Side-chain swaps in a nanobody against GrdX

The target is the GrdX protein from Bacillota: MKYLIVTNNPAVAEKNDNMLFVEGSAEETLIKVRDLVHEGYELISHPLAASLRMMFSPFRSVILGKKSTKVDSFSAEIIEDSIIKYKRHMDFRKRDTANAEDYKMIDLILLEAALAEQPVTW

The starting nanobody, numbered sequentially, is: ELQLVESGGGLVQAGGSLTVSCAASGRTSSIVAMGWSRQAPGKERELVAVITRGGRTMYADTVKGRFTISRDNAKNTLYLQMNSLKPEDTAMYYCAAVLASRWNPEYWGQGTQVTVSG

Computed backbone of the complex, before any changes:
């Protein structure tokens, strides 16, 4: 299965060949994911994935699948809802830059776990 | 599937200490990170601490220096040692786990109440 990783996390970018690096915030990364979904890419991972609800992280990594000629309506609904939820939670809060190195590495660990999900059956 | 059960909550005086525990059972070999979140009455659930399978830890600024997260992999048990407790630490404490998953699975326990009296 071919995938594209959209990330603003340099640790993720260093370890993955098929990635699109976003020079910007976690929000800008989600917006880039949205644009790609509307170009026909399918979401493979949830844009706000990880059950720990790490909304304050400055880093975000999202896995996209194959590009098709049609917009995947499920993916579009999920990414639009994700951006709304993200913006709402960040309206009254600030990103946690004091723990940026920890967030960077946790984001990498979670991305690698998502990539490895059913690694022999992907 | 994965089951998480918290225990060890209770009433403690300000300045005191308490350890809460979370026993994991089921598909525990797939856990890549575990953590604690808490929810005080009328507030949103907030992240407290995370520990990865490799031992990297992260703490919310409000608990840094006072709380310690640890995990006994042989017992599949997560701990949160809470020292120098304050009334504002009063909350329901929830254990969470992240599996090797691409979607946002909600693996949470039922919670354990910690009440800090001033």
């Amino acid at each position: 299965m071919k995938y594209l990783i959209v990330t603003n996390n340099p640790a993720v970018a260093e370890k993955n060949d098929n990635m699109l690096f976003v020079e910007g915030s976690a929000e800008e990364t989600l917006i880039k994911v949205r644009d790609l979904v509307h170009e026909g890419y399918e979401l493979i991972s949830h844009p706000l994935a990880a059950s720990l609800r790490m909304m304050f992280s400055p880093f975000r990594s999202v896995i996209l699948g194959k590009k098709s000629t049609k917009v995947d309506s499920f993916s579009a609904e999920i990414i639009e809802d994700s951006i709304i939820k993200y913006k709402r939670h960040m309206d009254f809060r600030k990103r946690d830059t004091a723990n940026a190195e920890d967030y960077k590495m946790i984001d990498l660990i979670l991305l690698e776990a998502a990539l490895a999900e059913q690694p022999v059956t992907w | 599937e994965l089951q998480l059960v918290e225990s060890g909550g209770g009433l403690v005086q300000a300045g005191g200490s308490l350890t809460v525990s979370c026993a994991a059972s089921g598909r525990t070999s797939s856990i890549v990170a575990m953590g604690w979140s808490r929810q005080a009455p009328g507030k949103e659930r907030e992240l407290v601490a995370v520990i990865t399978r490799g031992g990297r830890t992260m703490y919310a600024d409000t608990v840094k220096g006072r709380f310690t997260i640890s995990r006994d992999n042989a017992k599949n048990t997560l701990y949160l040692q809470m020292n120098s407790l304050k009334p504002e630490d009063t909350a329901m404490y929830y254990c969470a786990a992240v599996l090797a998953s691409r979607w946002n699975p909600e693996y949470w326990g039922q919670g354990t109440q910690v009440t800090v009296s001033g």

All structures and outcomes here come from computational predictions, with no affinity measured.

Trial 1 makes the binder swaps p.Ala33Leu in CDR1 and p.Ser101Asn in CDR3. Ala33 grazes target Leu52, and Ser101 skims target Ala113, Ala114 and Glu117. The pair is predicted to boost binding and becomes the incumbent, the design that further swaps build on. Leu33 rests against target Leu110 and Asn101 against target Glu117, although some CDR3 contacts lapse. Covering more nonpolar helix surface may help, but neither swap is tested alone.

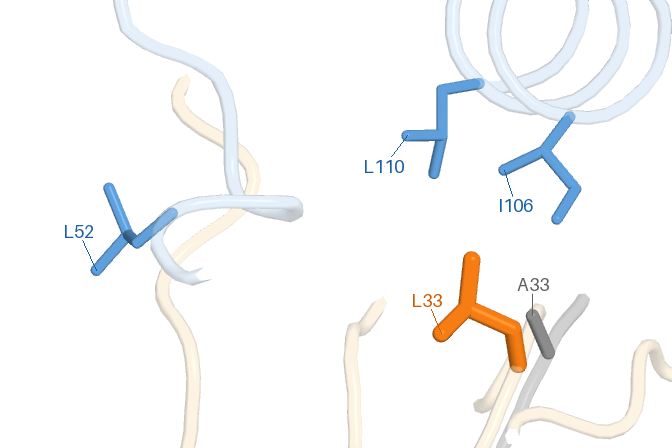
The p.Ala33Leu swap, old side chain gray and new orange, with target Leu52, Ile106 and Leu110 in blue. These views use one predicted model apiece and draw its polar contacts as dashes; the description keeps to bonds found in a majority of the models.

Trial 2 combines p.Val98Leu, p.Arg102His and p.Trp103Tyr in CDR3. Val98 touches target Ala50, and Trp103 target Ser45, His46 and Phe74. Arg102 lies along target Ile44, Ser45, Ala114 and Glu117, hydrogen-bonding to Gln118 and, backbone to backbone, His46. Predicted affinity decreases sharply. The variant cannot be placed reliably, so contacts offer no explanation.

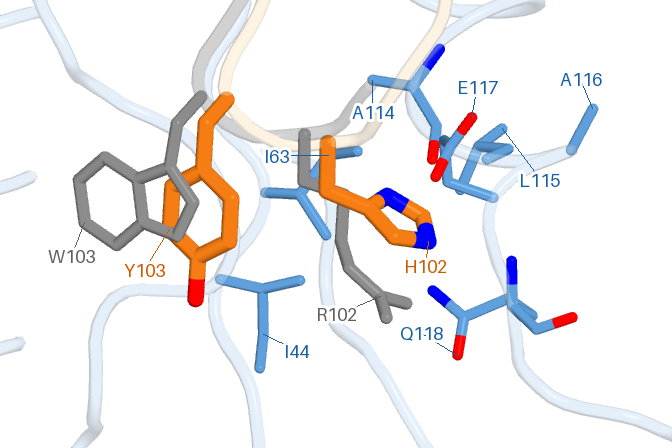
Swaps p.Arg102His and p.Trp103Tyr, overlaid on the incumbent's pose, with target Ile44, Ala114 and Glu117.

Trial 3 brings p.Val32Ser, p.Arg102Asn and p.Glu106Asp. Besides Arg102's broad footprint, these involve CDR1 Val32, which brushes target Leu110 and Ala113, and CDR3 Glu106, which leans on target Leu52. The result is a large predicted loss, with no dependable binding geometry. All three side chains shrink, perhaps leaving too little to hold the loops against the target.

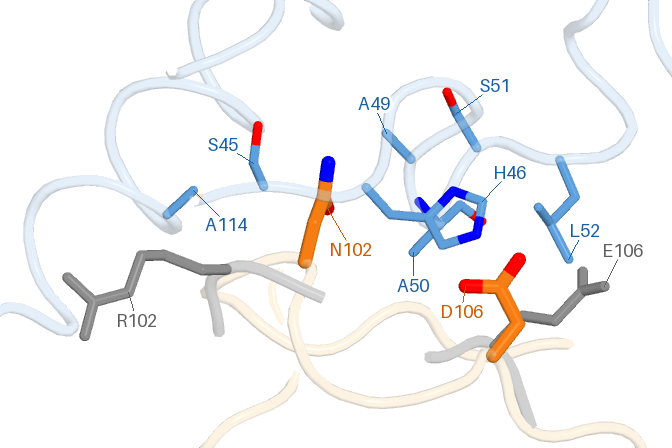
Swaps p.Arg102Asn and p.Glu106Asp, overlaid on the incumbent's pose, with target Ser45, His46 and Leu52.

Trial 4 pairs p.Val32Thr with p.Val98Thr, replacing valines near target Leu110, Ala113 and Ala50. This is computed to be strongly unfavorable, and the docking becomes uncertain. Threonine resembles valine in shape but trades a methyl for a hydroxyl, which may suit these nonpolar neighbors poorly.

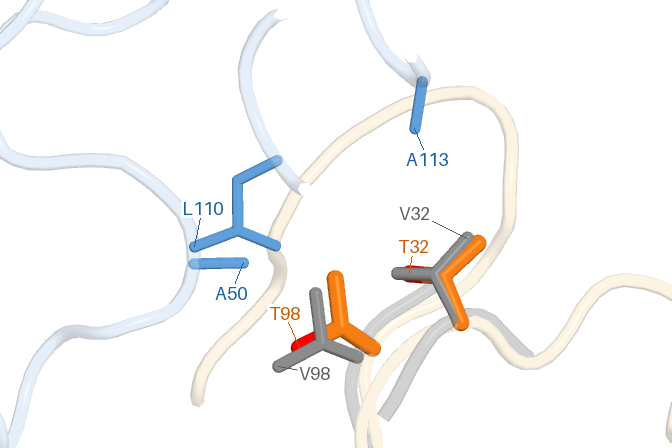
Swaps p.Val32Thr and p.Val98Thr, overlaid on the incumbent's pose, with target Ala50, Leu110 and Ala113.

Trial 5 introduces p.Arg56Ile and p.Arg102Leu. In CDR2, Arg56 forms a salt bridge with target Asp102 and touches Met105, while Arg102 spans target Ile44 and Glu117. The swaps are predicted to be tolerated, and the incumbent stays. Ile56 only grazes target Ile109, but Leu102 keeps much of arginine's packing and the backbone bond to target His46. Neither charge appears essential here.

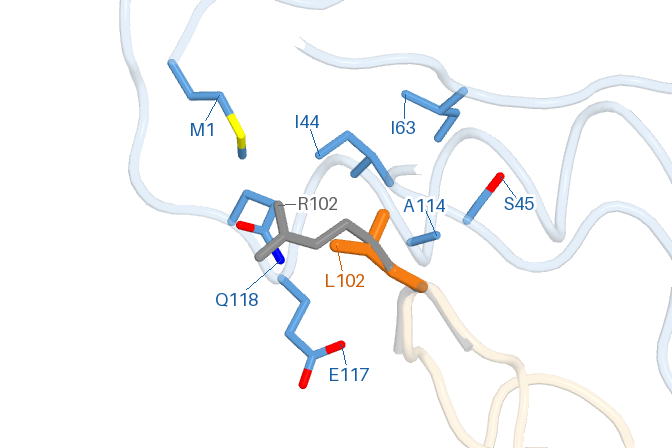
The p.Arg102Leu swap among target Ile44, Ser45, Ala114 and Gln118.

Trial 6 tests p.Met58Asn and p.Glu106Ile. Met58 of CDR2 nestles among target Asn99, Asp102, Tyr103 and Ile106, and Glu106 meets target Leu52. The combination is predicted to diminish binding greatly. No trustworthy complex emerges, though short, polar asparagine seems a poor substitute for methionine's flexible, greasy chain.

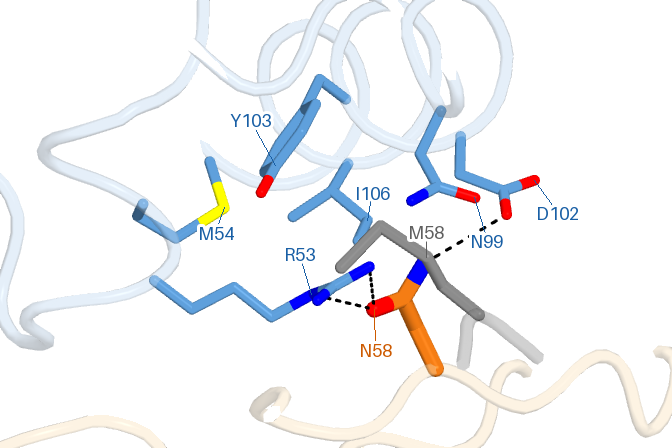
The p.Met58Asn swap beside target Asn99, Asp102, Tyr103 and Ile106.

Trial 7 applies p.Val50Ile and p.Arg56Trp to CDR2, where Val50 just reaches target Ile106 and Arg56 pairs with target Asp102. Predicted affinity holds steady, and neither swap is kept. Ile50 contacts target Met54, and Trp56 covers target Asp102, Met105 and Ile106. Added packing may offset the missing salt bridge.

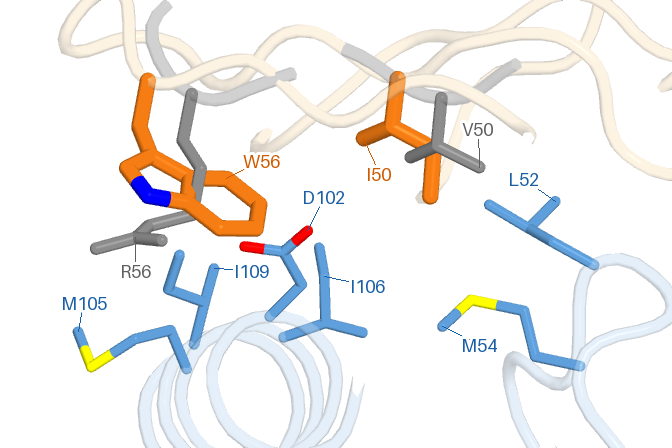
Swaps p.Arg56Trp and p.Val50Ile with target Met54, Asp102, Met105 and Ile106.

Trial 8 makes p.Pro105His and p.Glu106Asp in CDR3. Pro105 skims target Ala50, and Glu106 rests on target Leu52. The pair is computed to be neutral and is set aside. His105 finds no lasting partner, while Asp106 touches target Ala50 and hydrogen-bonds to the Ser51 backbone. The shorter acid apparently exchanges one loop contact for another.

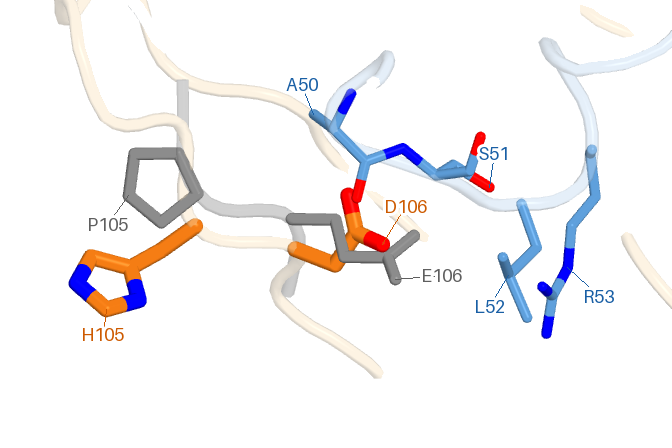
Swaps p.Glu106Asp and p.Pro105His near target Ala50, Ser51 and Leu52.

Trial 9 joins p.Asn101Ser and p.Pro105Leu. Asn101 sits against target Glu117, and Pro105 lightly meets target Ala50. With little change in predicted affinity, the incumbent remains. Ser101 makes only glancing contact and Leu105 nothing steady, but binder Arg102 gains hydrogen bonds to target Tyr3 and the Ala114 backbone. Asn101 therefore looks dispensable.

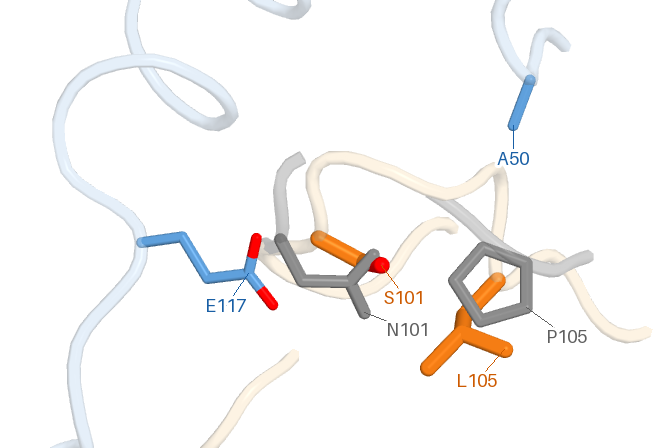
Swaps p.Asn101Ser and p.Pro105Leu with target Ala50 and Glu117.

Trial 10 tries p.Leu33Phe and p.Thr52Arg. Leu33 touches target Leu110, and Thr52 of CDR2 touches target Ile109. The pair is predicted to be damaging, and its placement is unresolved. Either larger side chain might crowd this helix face.

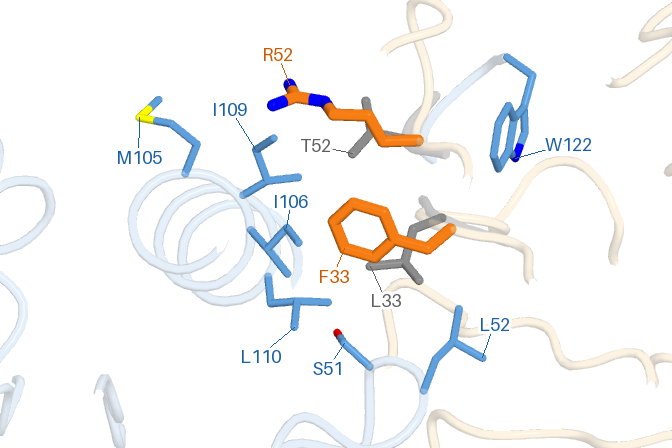
Swaps p.Leu33Phe and p.Thr52Arg beside target Ile106, Ile109 and Leu110.

Trial 11 combines p.Val32Met, p.Met58Arg and p.Val98Leu. The valines border target Leu110, Ala113 and Ala50, while Met58 lies against target Tyr103 and Ile106. A steep predicted loss follows, without a reliable structure. Burying a charge at binder position 58 is one possible cause, inseparable here from the other swaps.

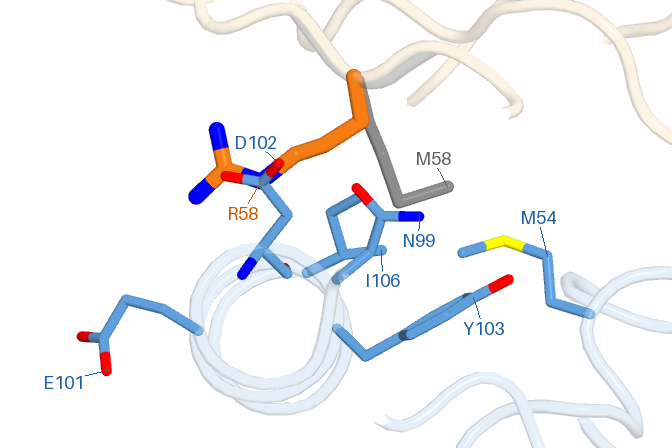
The p.Met58Arg swap, overlaid on the incumbent's pose, with target Asp102, Tyr103 and Ile106.

Trial 12 introduces p.Asn101Leu, p.Arg102Gly and p.Glu106Tyr, at residues touching target Glu117, the patch around Ile44, and Leu52, respectively. Predicted affinity decreases greatly, and the new contacts cannot be trusted. Glycine removes a side chain and loosens the backbone, which could unsettle CDR3.

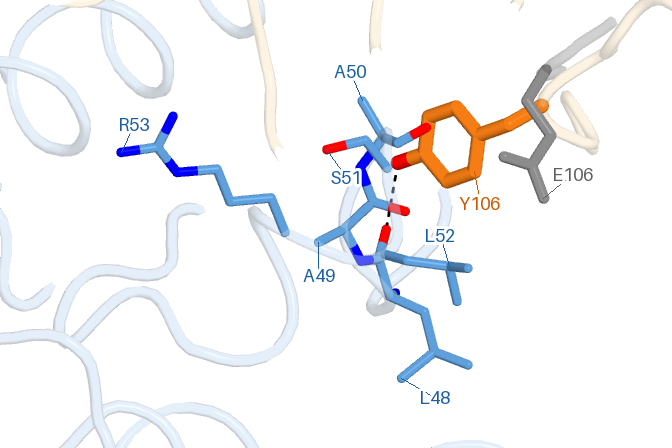
The p.Glu106Tyr swap near target Ala50, Ser51 and Leu52.

Trial 13 pairs p.Ala100Asn with p.Arg102Asn. In CDR3, Ala100 brushes target Ala113 and Glu117, and Arg102 lies across target Ile44 and Ala114. The swaps are computed to be unfavorable. The binding geometry is unclear, but asparagine may lack the hydrocarbon surface that arginine and leucine both supply at binder position 102.

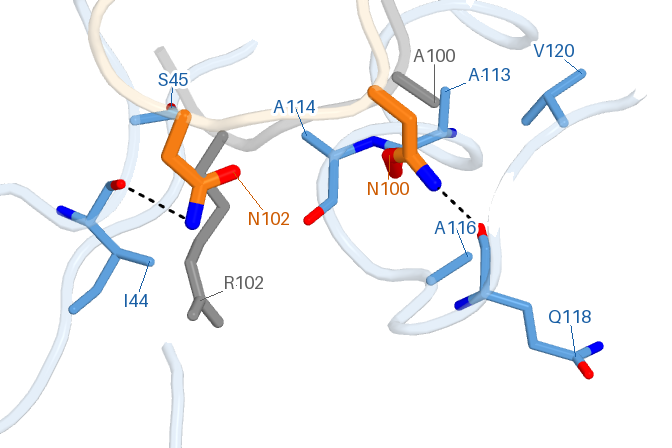
Swaps p.Arg102Asn and p.Ala100Asn with target Ile44, Ala113 and Ala114.

Trial 14 makes p.Thr52Val, p.Val98Ile and p.Asn101Ser, at residues touching target Ile109, Ala50 and Glu117, respectively. The set is predicted to be advantageous and becomes the incumbent. Val52 retains target Ile109, Ile98 adds target Leu52 and Leu110, and Ser101 eases off target Glu117. Binder Arg102 gains hydrogen bonds to target Tyr3 and the Ala114 and Leu115 backbones. A better hydrophobic fit is plausible, though the credit belongs to the set.

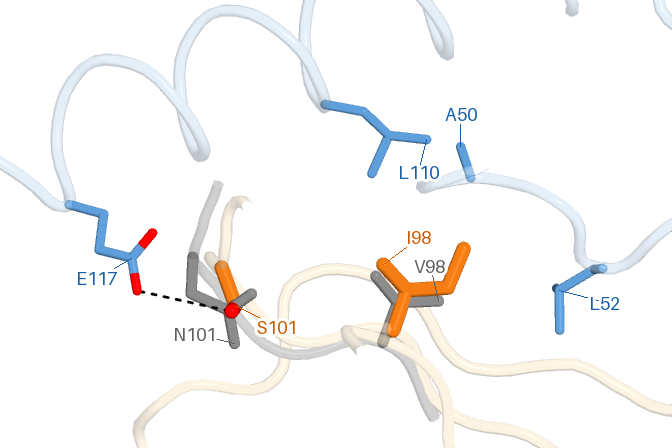
Swaps p.Val98Ile and p.Asn101Ser with target Ala50, Leu52, Leu110 and Glu117.

Trial 15 tests p.Arg53Ser and p.Arg56Phe in CDR2. Binder Arg53 has no stable partner, while Arg56 holds its salt bridge to target Asp102. Predicted affinity increases greatly, and both swaps are carried forward. Ser53 and nearby binder Ile51 now meet target Trp122, and Phe56 lies on target Asp102 and Ile106. Serine may make room for the tryptophan while phenylalanine covers the helix, but their contributions are not separated.

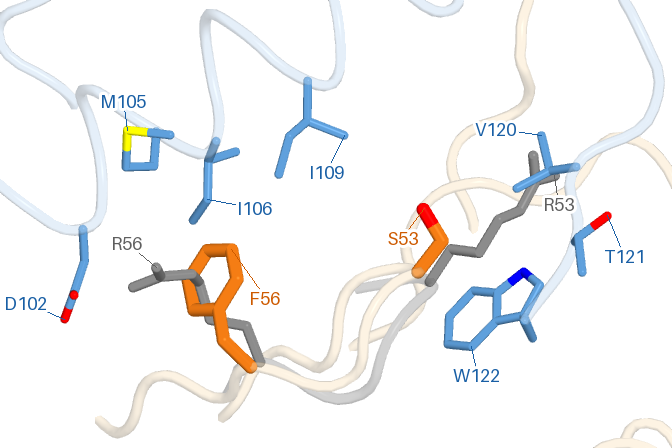
Swaps p.Arg53Ser and p.Arg56Phe with target Asp102, Ile106 and Trp122.

Trial 16 brings p.Ser30Arg and p.Ser53Asn. Ser30 of CDR1 grazes target Val120, and Ser53 adjoins target Trp122. The pair is predicted to be severely damaging. Arg30 gains a salt bridge with target Glu117, but binder Asn53 and Ile31 lose target Trp122, and binder Ser29 loses its backbone bond to target Val120. Releasing the target's tail probably outweighs the new charge pair.

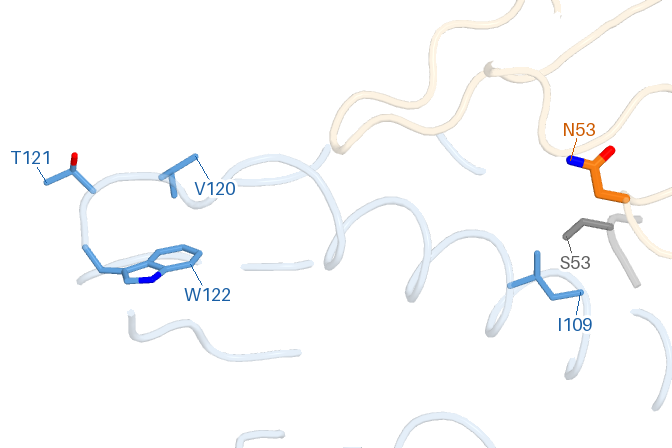
The p.Ser53Asn swap near target Val120, Thr121 and Trp122.

Trial 17 applies p.Val52Tyr and p.Ser101Arg. Val52 contacts target Ile109, and Ser101 skims target Ala113, Ala114 and Glu117. This is computed to be highly unfavorable. The new residues keep similar partners, while binder Trp103 loses a hydrogen bond to the target Ile44 backbone. These modest changes do not explain so large an effect.

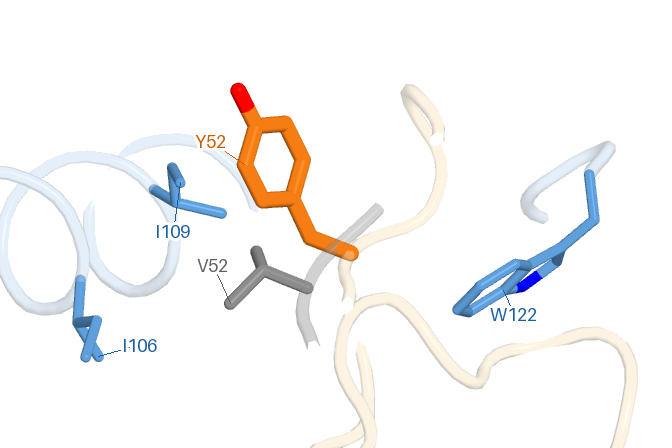
The p.Val52Tyr swap among target Ile106, Ile109 and Trp122.

Trial 18 joins p.Ser53Arg and p.Arg102Leu. Ser53 touches target Trp122, and Arg102's network now includes a salt bridge with target Glu117. The predicted loss is large. Leu102 preserves much of the packing but no side-chain hydrogen bonds, and the hold of binder positions 29, 31 and 53 on the target's tail disappears. Since Leu102 is tolerated in trial 5, bulk at position 53 is a reasonable suspect, although the backgrounds differ.

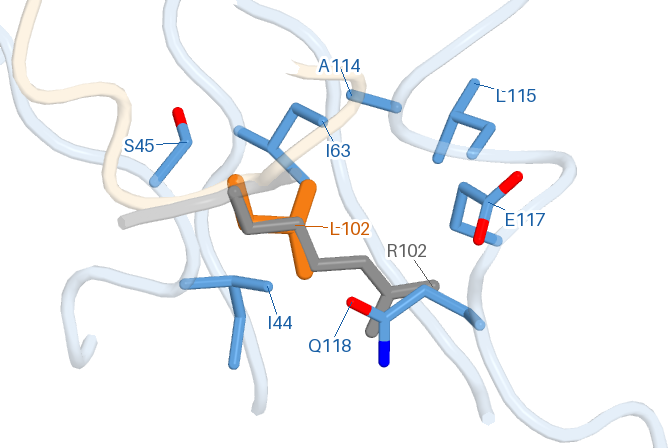
The p.Arg102Leu swap with target Ile44, Ala114, Leu115 and Glu117.

Trial 19 tries p.Ser30Lys and p.Ala100Val. Ser30 brushes target Val120, and Ala100 sits on target Ala113. The swaps are predicted to diminish binding sharply. Lys30 makes only faint contact and Val100 adds target Glu117 and Val120, yet binder Arg102 loses its backbone hydrogen bond to target Glu117. Valine may nudge CDR3 out of position, though the contacts leave this uncertain.

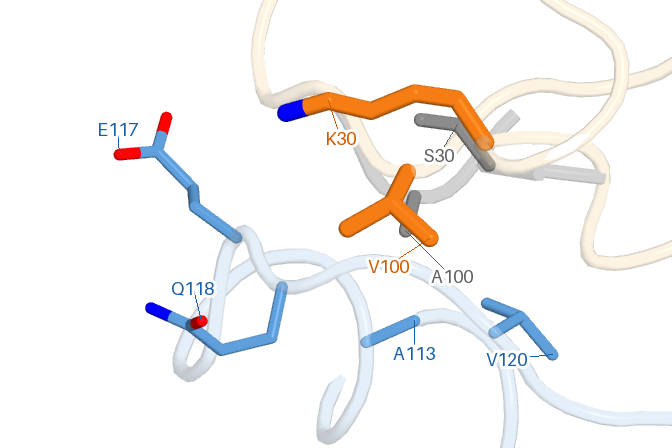
Swaps p.Ala100Val and p.Ser30Lys beside target Ala113, Glu117 and Val120.

The best design overall is that of trial 15, a large predicted gain over the start, carrying p.Ala33Leu, p.Thr52Val, p.Arg53Ser, p.Arg56Phe and p.Val98Ile: ELQLVESGGGLVQAGGSLTVSCAASGRTSSIVLMGWSRQAPGKERELVAVIVSGGFTMYADTVKGRFTISRDNAKNTLYLQMNSLKPEDTAMYYCAAILASRWNPEYWGQGTQVTVSG

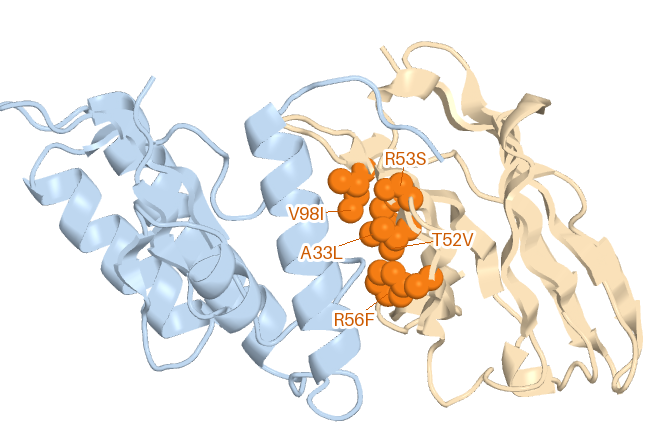
The final complex, target pale blue and binder pale orange, with side chains that differ from the start as orange spheres.

The predictions favor a binder that covers the target's helical Ile106, Ile109, Leu110 and Ala113 with nonpolar side chains: Val32, Leu33, Val52, Phe56, Met58, Ile98 and Ala100. They favor a small residue at binder position 53, where serine joins Ile31 and Ile51 around target Trp122. In CDR3, Arg102 and Trp103 hold the target's Ile44 to His46 loop, with position 102 apparently needing a substantial aliphatic stretch more than a charge.

Binder positions 56 and 105 look more forgiving. The predictions disfavor combinations that put polar residues at binder positions 32, 58 or 98, add bulk at 30, 52, 53 or 100, or cut 102 down to asparagine or glycine. They favor snug nonpolar packing and a secure hold on the target's tail over an extra salt bridge.